Point mutations in a nanobody designed against the bacterial toxin HicA

The target was the bacterial toxin HicA: MDYSPKRLMKVLEENGWELDRIKSSHHIFKHSETGRTVPIPVHGNRDLGKGLFYKILKQTGINREDL

The starting binder was a nanobody, numbered sequentially along its chain: QVQLVESGGGLVQAGGSLRLSCAASGRISKYFIIGWFRQAPGKEREIVGAILWRDGSTYYADSVRGRVTISRDYAQNTVYLQMNSLKPEDTAVYYCAALYGGEIEQALNEDSYIYWGQGTQVTVSS

All structures and binding effects reported here were computed, and none was measured.

Step 1. When introduced into the starting binder, Asp111Ser, Ile114Leu and Tyr115Phe were predicted to impair binding. In the binder's CDR3, Asp111 had made a backbone hydrogen bond to target Lys6, Ile114 had rested against target Lys6 and Met9, and Tyr115 had hydrogen-bonded to target Glu13. The variant could not be placed reliably. Phenylalanine lacks the hydroxyl needed for the Glu13 bond, a plausible but unisolated cause. The starting design remained the running best.

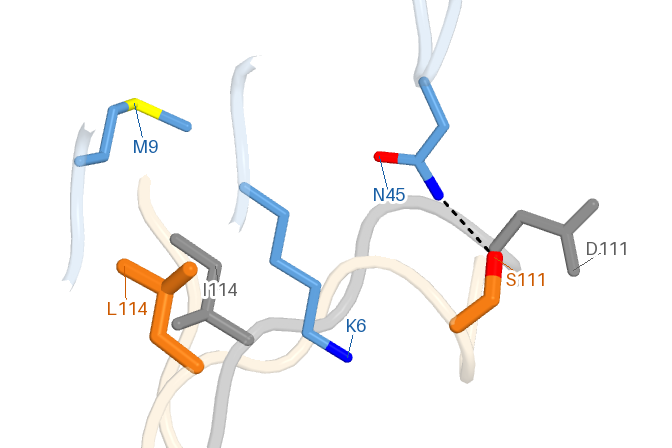
Ile114Leu and Asp111Ser near target Lys6, Met9 and Asn45, with old side chains gray, new ones orange and target residues blue. Only one of the repeated predictions is pictured each time, with dashes for its possible hydrogen bonds; the discussion ignores those that don't recur across predictions.

Step 2. The variant with Tyr31Leu and Tyr115Leu was predicted to be much less able to bind the target. Tyr31, in CDR1, had lain against Leu19, Arg21 and Ile22 on a target strand. No dependable pose emerged. Leucine offers neither a broad ring to cover that strand nor a hydroxyl for target Glu13, so either replacement could have contributed. Both were dropped.

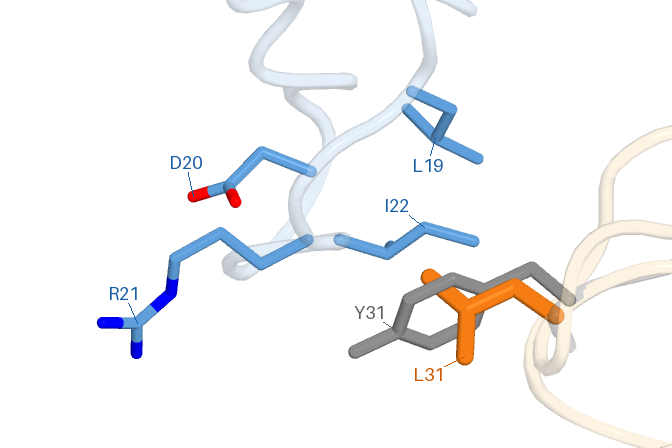
Tyr31Leu beside target Leu19, Asp20, Arg21 and Ile22, with the variant laid onto the earlier design's pose.

Step 3. In terms of predicted binding, Arg27Tyr with Tyr100Arg was a large setback from the running best. Arg27, in CDR1, had formed a salt bridge with target Glu18. Tyr100, in CDR3, had contacted target Met9, Glu13, Leu19 and His27 and hydrogen-bonded to Glu13. The variant's position was uncertain. Removing the salt bridge and putting a charge among partly nonpolar neighbors were both likely costs, and the pair was discarded.

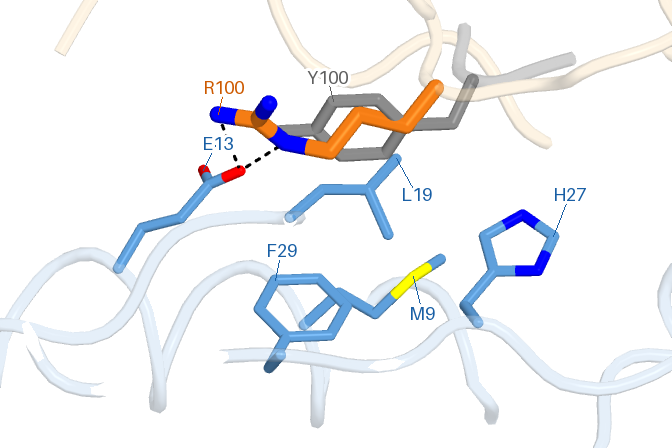
Tyr100Arg among target Met9, Glu13, Leu19, His27 and Phe29.

Step 4. Tyr113Phe and Ile114Leu were evaluated together, and the computed effect on binding was favorable. Residue 113 gave up its backbone hydrogen bond to target Lys6 and now only grazed it. Leu114 kept contact with Lys6, exchanged target Met9 for Lys10, and gained a backbone hydrogen bond to Lys10. Leucine branches farther from the backbone than isoleucine, which may have let CDR3 settle differently against the target helix. Both mutations were carried forward.

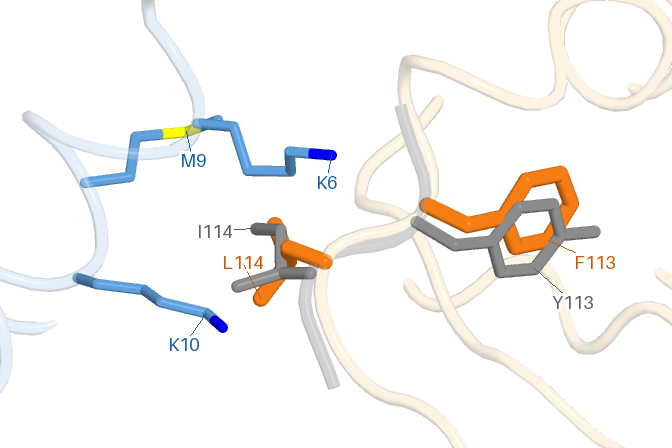
Ile114Leu and Tyr113Phe beside target Lys6, Met9 and Lys10.

Step 5. The binder bearing Tyr100Phe, Gly102Ala and Ser112Asp was expected to bind far less well than the running best. Within CDR3, Gly102 had only brushed target Ile22, and Ser112 had lightly contacted target Lys6, Gly44 and Asn45. The model found no convincing arrangement for the variant. Phe100 could not preserve the hydroxyl bond to target Glu13, and Asp112 may have been costly to strip of water. None of the changes was kept.

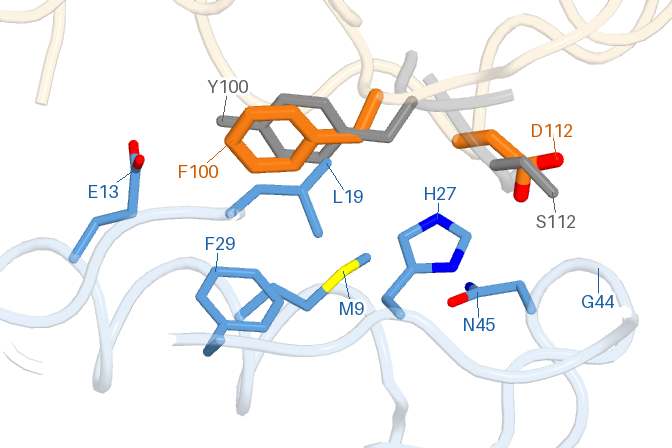
Tyr100Phe and Ser112Asp with target Met9, Glu13, Leu19, His27, Gly44 and Asn45.

Step 6. Against the running best, the variant with Arg27Lys and Tyr115Trp lost heavily on predicted affinity. It could not be positioned with confidence. Lysine retains the charge that paired with target Glu18 but lacks arginine's reach and flat, multiple-donor tip. Tryptophan is bulkier than tyrosine and presents its donor elsewhere, possibly out of reach of target Glu13. Geometry may therefore have mattered as well as chemical class, and both mutations were rejected.

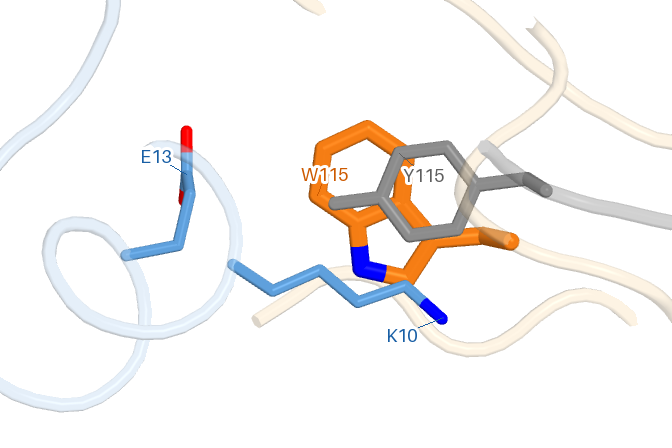
Tyr115Trp beside target Lys10 and Glu13.

Step 7. When introduced together, Gly102Leu and Ser112Val were predicted to improve binding. Leu102 made real contact with target Ile22, which glycine had hardly reached. Val112 settled against Gly44 in a target loop, replacing serine's faint contacts. Each mutation added nonpolar surface where the interface had been loose, which probably explained the gain, although their shares could not be separated. This variant became the running best.

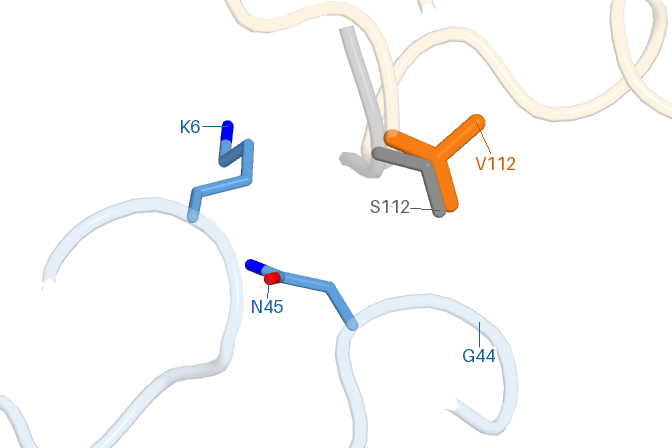
Ser112Val near target Lys6, Gly44 and Asn45.

Step 8. The variant with Tyr100Phe, Gly101Thr and Leu102Phe was predicted to be far less able to bind. Gly101 had skimmed target Ile22, next to the contact made by Leu102. No trustworthy pose was obtained. As in step 5, the hydroxyl that bonded to target Glu13 was removed, but the larger residues at 101 and 102 might also have crowded or reshaped CDR3. The running best was unchanged.

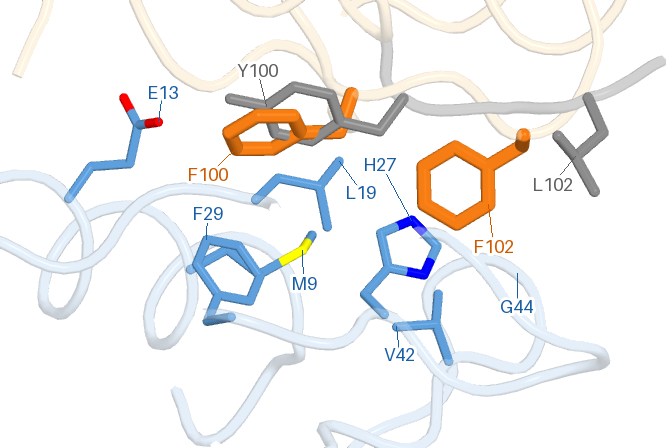
Tyr100Phe and Leu102Phe with target Met9, Glu13, Leu19, His27, Val42 and Gly44.

Step 9. For modelled binding, Asp111Glu with Leu114Tyr was a long way backward from the running best. Glu111 lost the backbone hydrogen bond to target Lys6 and only grazed Lys6 and Asn45. Tyr114 lay against target Lys6 and Met9 but lost both the contact and the backbone bond with Lys10. Elsewhere, binder Arg27 and Tyr100 no longer packed against target Glu18 and Glu13, respectively. The larger side chains appeared to have displaced the binder, and neither was retained.

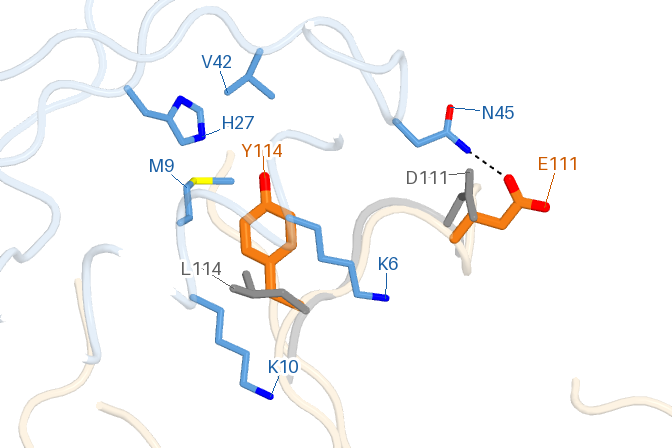
Leu114Tyr and Asp111Glu near target Lys6, Met9, Lys10 and Asn45.

Step 10. Ser29Asn and Phe113Met were assessed jointly, and the predicted effect on binding was about neutral. In CDR1, Asn29 turned a marginal contact with target Leu19 into close packing and a hydrogen bond to its backbone, a role well suited to an amide. Met113 remained as peripheral to target Lys6 as phenylalanine had been. Binder Arg27, however, lost its packing against target Glu18, perhaps offsetting the gain. The running best was kept.

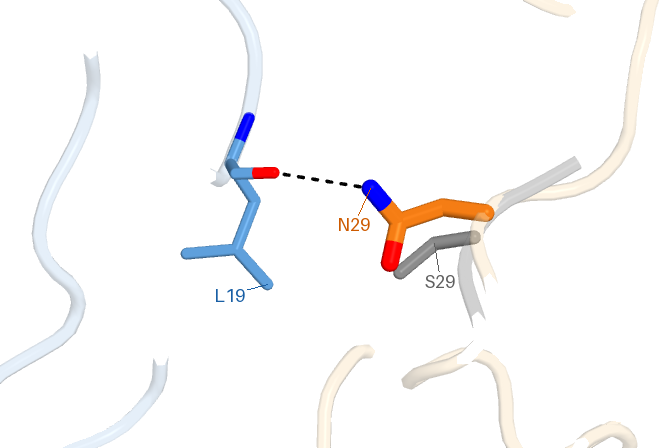
Ser29Asn beside target Leu19.

Step 11. The binder bearing Tyr31Phe and Leu102Ala was predicted to hold the target less well than the running best. Phe31 preserved the contacts with target Leu19, Arg21 and Ile22 and added Asp20, whereas Ala102 scarcely reached Ile22. Losing the nonpolar contact gained in step 7 was the more evident explanation, though a cost from removing the Tyr31 hydroxyl could not be excluded. Neither mutation was adopted.

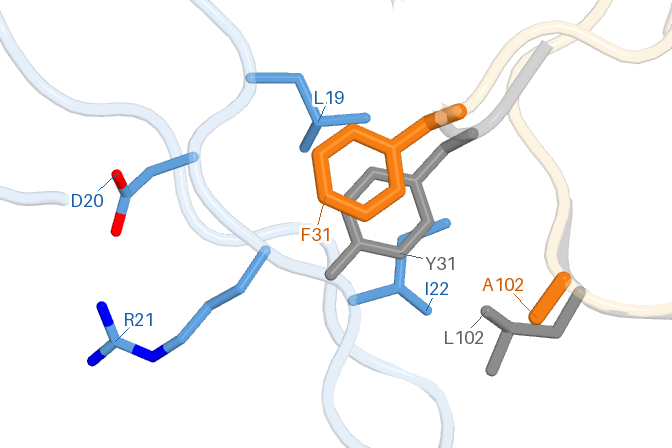
Tyr31Phe and Leu102Ala beside target Leu19, Asp20, Arg21 and Ile22.

Step 12. Against the running best, the variant with Tyr31Phe and Asp111Pro fell far behind on computed affinity. Phe31 made the same contacts as in step 11. Pro111 lost the backbone hydrogen bond to target Lys6 and made no lasting contact, while binder Leu114 shifted from target Lys6 to Met9. Proline restricts the backbone and may have bent this part of CDR3 away from Lys6. The pair was set aside.

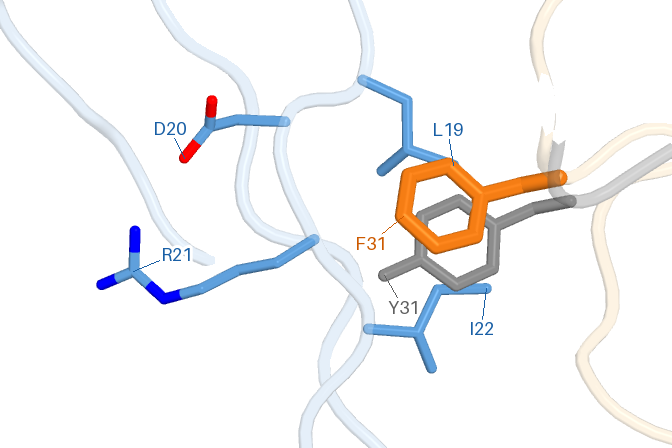
Tyr31Phe against target Leu19, Asp20, Arg21 and Ile22.

Step 13. When introduced into the binder, Tyr31Glu, Tyr100Val and Leu102Phe were predicted to impair binding severely. The complex could not be modelled with confidence. Glu31 replaced a ring with a charge beside target Leu19 and Ile22, and Val100 had neither the reach nor the hydroxyl to engage target Glu13. These losses probably obscured any effect of Phe102 on the contact with Ile22. All were discarded.

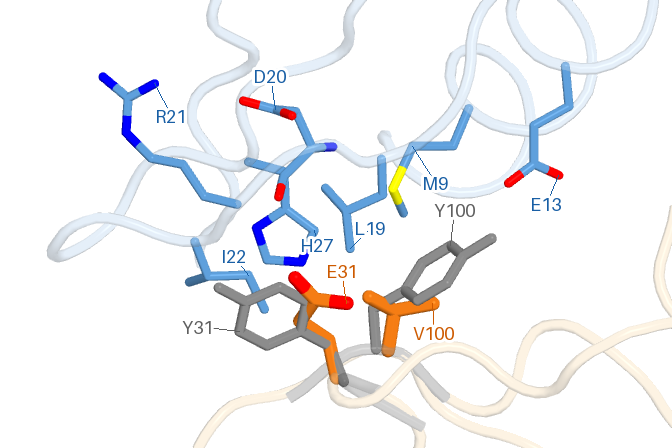
Tyr100Val and Tyr31Glu with target Met9, Glu13, Leu19, Arg21 and Ile22, the variant laid onto the earlier design's pose.

Step 14. The variant with Lys30Pro, Leu52Arg and Leu114Met was expected to be better able to bind the target. Met114 kept the contacts with target Lys6 and Lys10, including the backbone bond to Lys10, and added Met9. Its flexible, unbranched chain plausibly fitted between methionine and the nonpolar stems of the lysines. Residues 30 in CDR1 and 52 in CDR2 had no persistent target contact before or after, so the contacts did not reveal their contribution. All three mutations entered the running best.

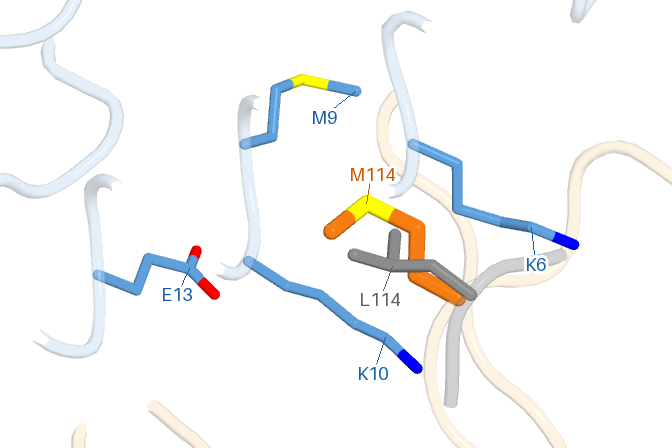
Leu114Met against target Lys6, Met9, Lys10 and Glu13.

Step 15. In terms of predicted binding, Tyr31Gln, Tyr100His and Asp111Phe together were a major retreat from the running best. No reliable pose was found. Gln31 lacked a ring to cover the target strand, and His100, although able to hydrogen-bond, was perhaps too short to bridge target Glu13 and Leu19. Phe111 added bulk where the backbone had bonded to target Lys6. The causes could not be separated, and nothing was carried forward.

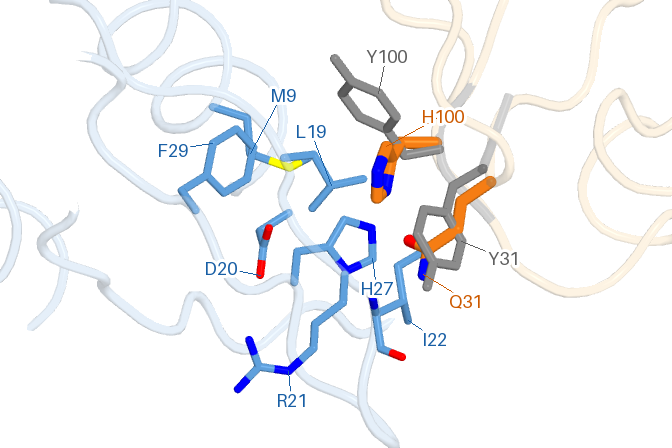
Tyr100His and Tyr31Gln with target Met9, Leu19, Arg21, Ile22 and His27, the variant laid onto the earlier design's pose.

Step 16. Ser29Leu, Tyr31Phe and Gly101Met were evaluated as a set, and the predicted effect on binding was strongly unfavorable. The variant's placement was unresolved. Since Phe31 had maintained its contacts in steps 11 and 12, suspicion fell more on Leu29 and Met101, which replaced small residues at the edges of target Leu19 and Ile22. Gly101 may have provided room or backbone freedom, a reading consistent with step 8. The running best stood.

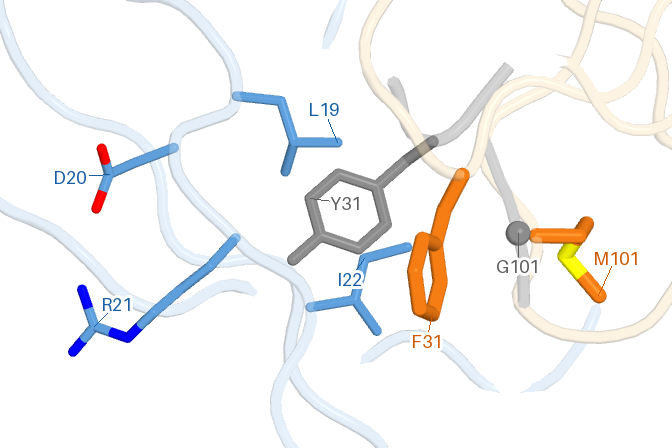
Tyr31Phe and Gly101Met beside target Leu19, Asp20, Arg21 and Ile22, with the variant laid onto the earlier design's pose.

Step 17. The binder bearing Phe113Tyr and Met114Ile, both returns to starting residues, was modelled as binding less well than the running best. Tyr113 only grazed target Lys6, without recovering its original backbone bond. Ile114 still contacted target Lys6, Met9 and Lys10 but lost the backbone hydrogen bond to Lys10, and a new contact between binder Tyr115 and Lys10 evidently did not compensate. As in step 4, the pattern suggested that this bond mattered. Both reversions were rejected.

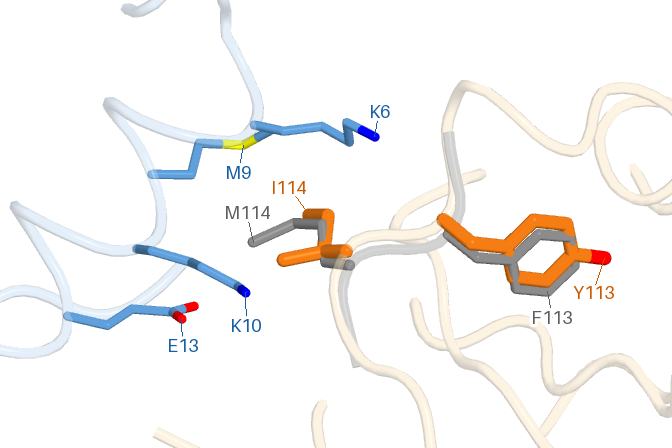
Met114Ile and Phe113Tyr beside target Lys6, Met9, Lys10 and Glu13.

Step 18. Against the running best, the variant with Asp111Gln and Met114Asp lost by a wide margin on predicted affinity. It yielded no credible pose. Asp114 might have seemed a partner for target Lys6 and Lys10, but a short carboxylate could hardly replace methionine's packing against those residues and Met9. Gln111 may also have disturbed the backbone bond to Lys6. Neither was kept.

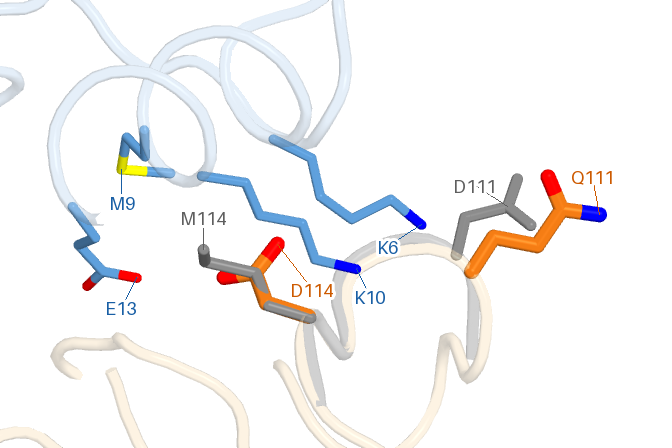
Met114Asp and Asp111Gln near target Lys6, Met9, Lys10 and Glu13, with the variant laid onto the earlier design's pose.

The best design overall was that of step 14, which differed from the start by Lys30Pro, Leu52Arg, Gly102Leu, Ser112Val, Tyr113Phe and Ile114Met. It was predicted to bind far better than the starting design, with moderate confidence in its modelled interface.

Its sequence was: QVQLVESGGGLVQAGGSLRLSCAASGRISPYFIIGWFRQAPGKEREIVGAIRWRDGSTYYADSVRGRVTISRDYAQNTVYLQMNSLKPEDTAVYYCAALYGLEIEQALNEDVFMYWGQGTQVTVSS

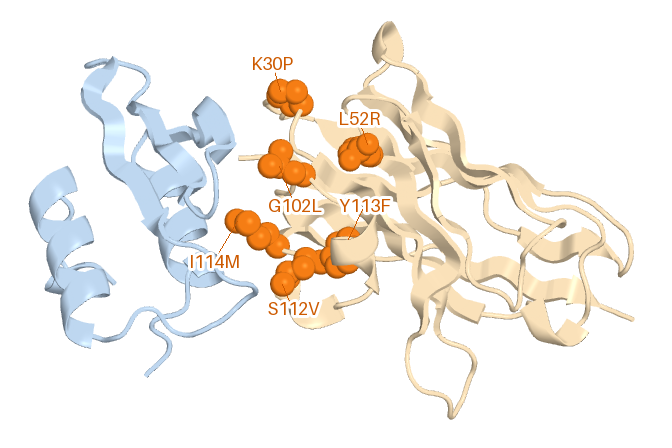
The whole final complex, with the target pale blue, the binder pale orange and the side chains that differ from the start as orange spheres.

Overall, the predictions favored a binder that engaged both the helix and the neighboring strand of HicA. On the helix, they favored tyrosines at binder positions 100 and 115 to hydrogen-bond with target Glu13, and Asp111 with its backbone bonded to target Lys6. Position 114 was best served by methionine or leucine, nonpolar residues that accompanied a backbone bond to target Lys10. On the strand, the preferred partners were Arg27 for target Glu18, the ring of Tyr31 across target Leu19, Arg21 and Ile22, and Leu102 against Ile22. A compact valine at binder position 112 suited target Gly44.

The predictions disfavored variants that replaced Arg27, Tyr31, Tyr100, Asp111 or Tyr115, even conservatively, as well as those that enlarged Gly101, shrank Leu102 or put aspartate or tyrosine at 114. Because every step combined mutations, these preferences remained inferences about individual positions. The computed gains came with keeping the polar contacts to target Glu13 and Glu18 while fitting moderately sized nonpolar side chains into the loose parts of the interface.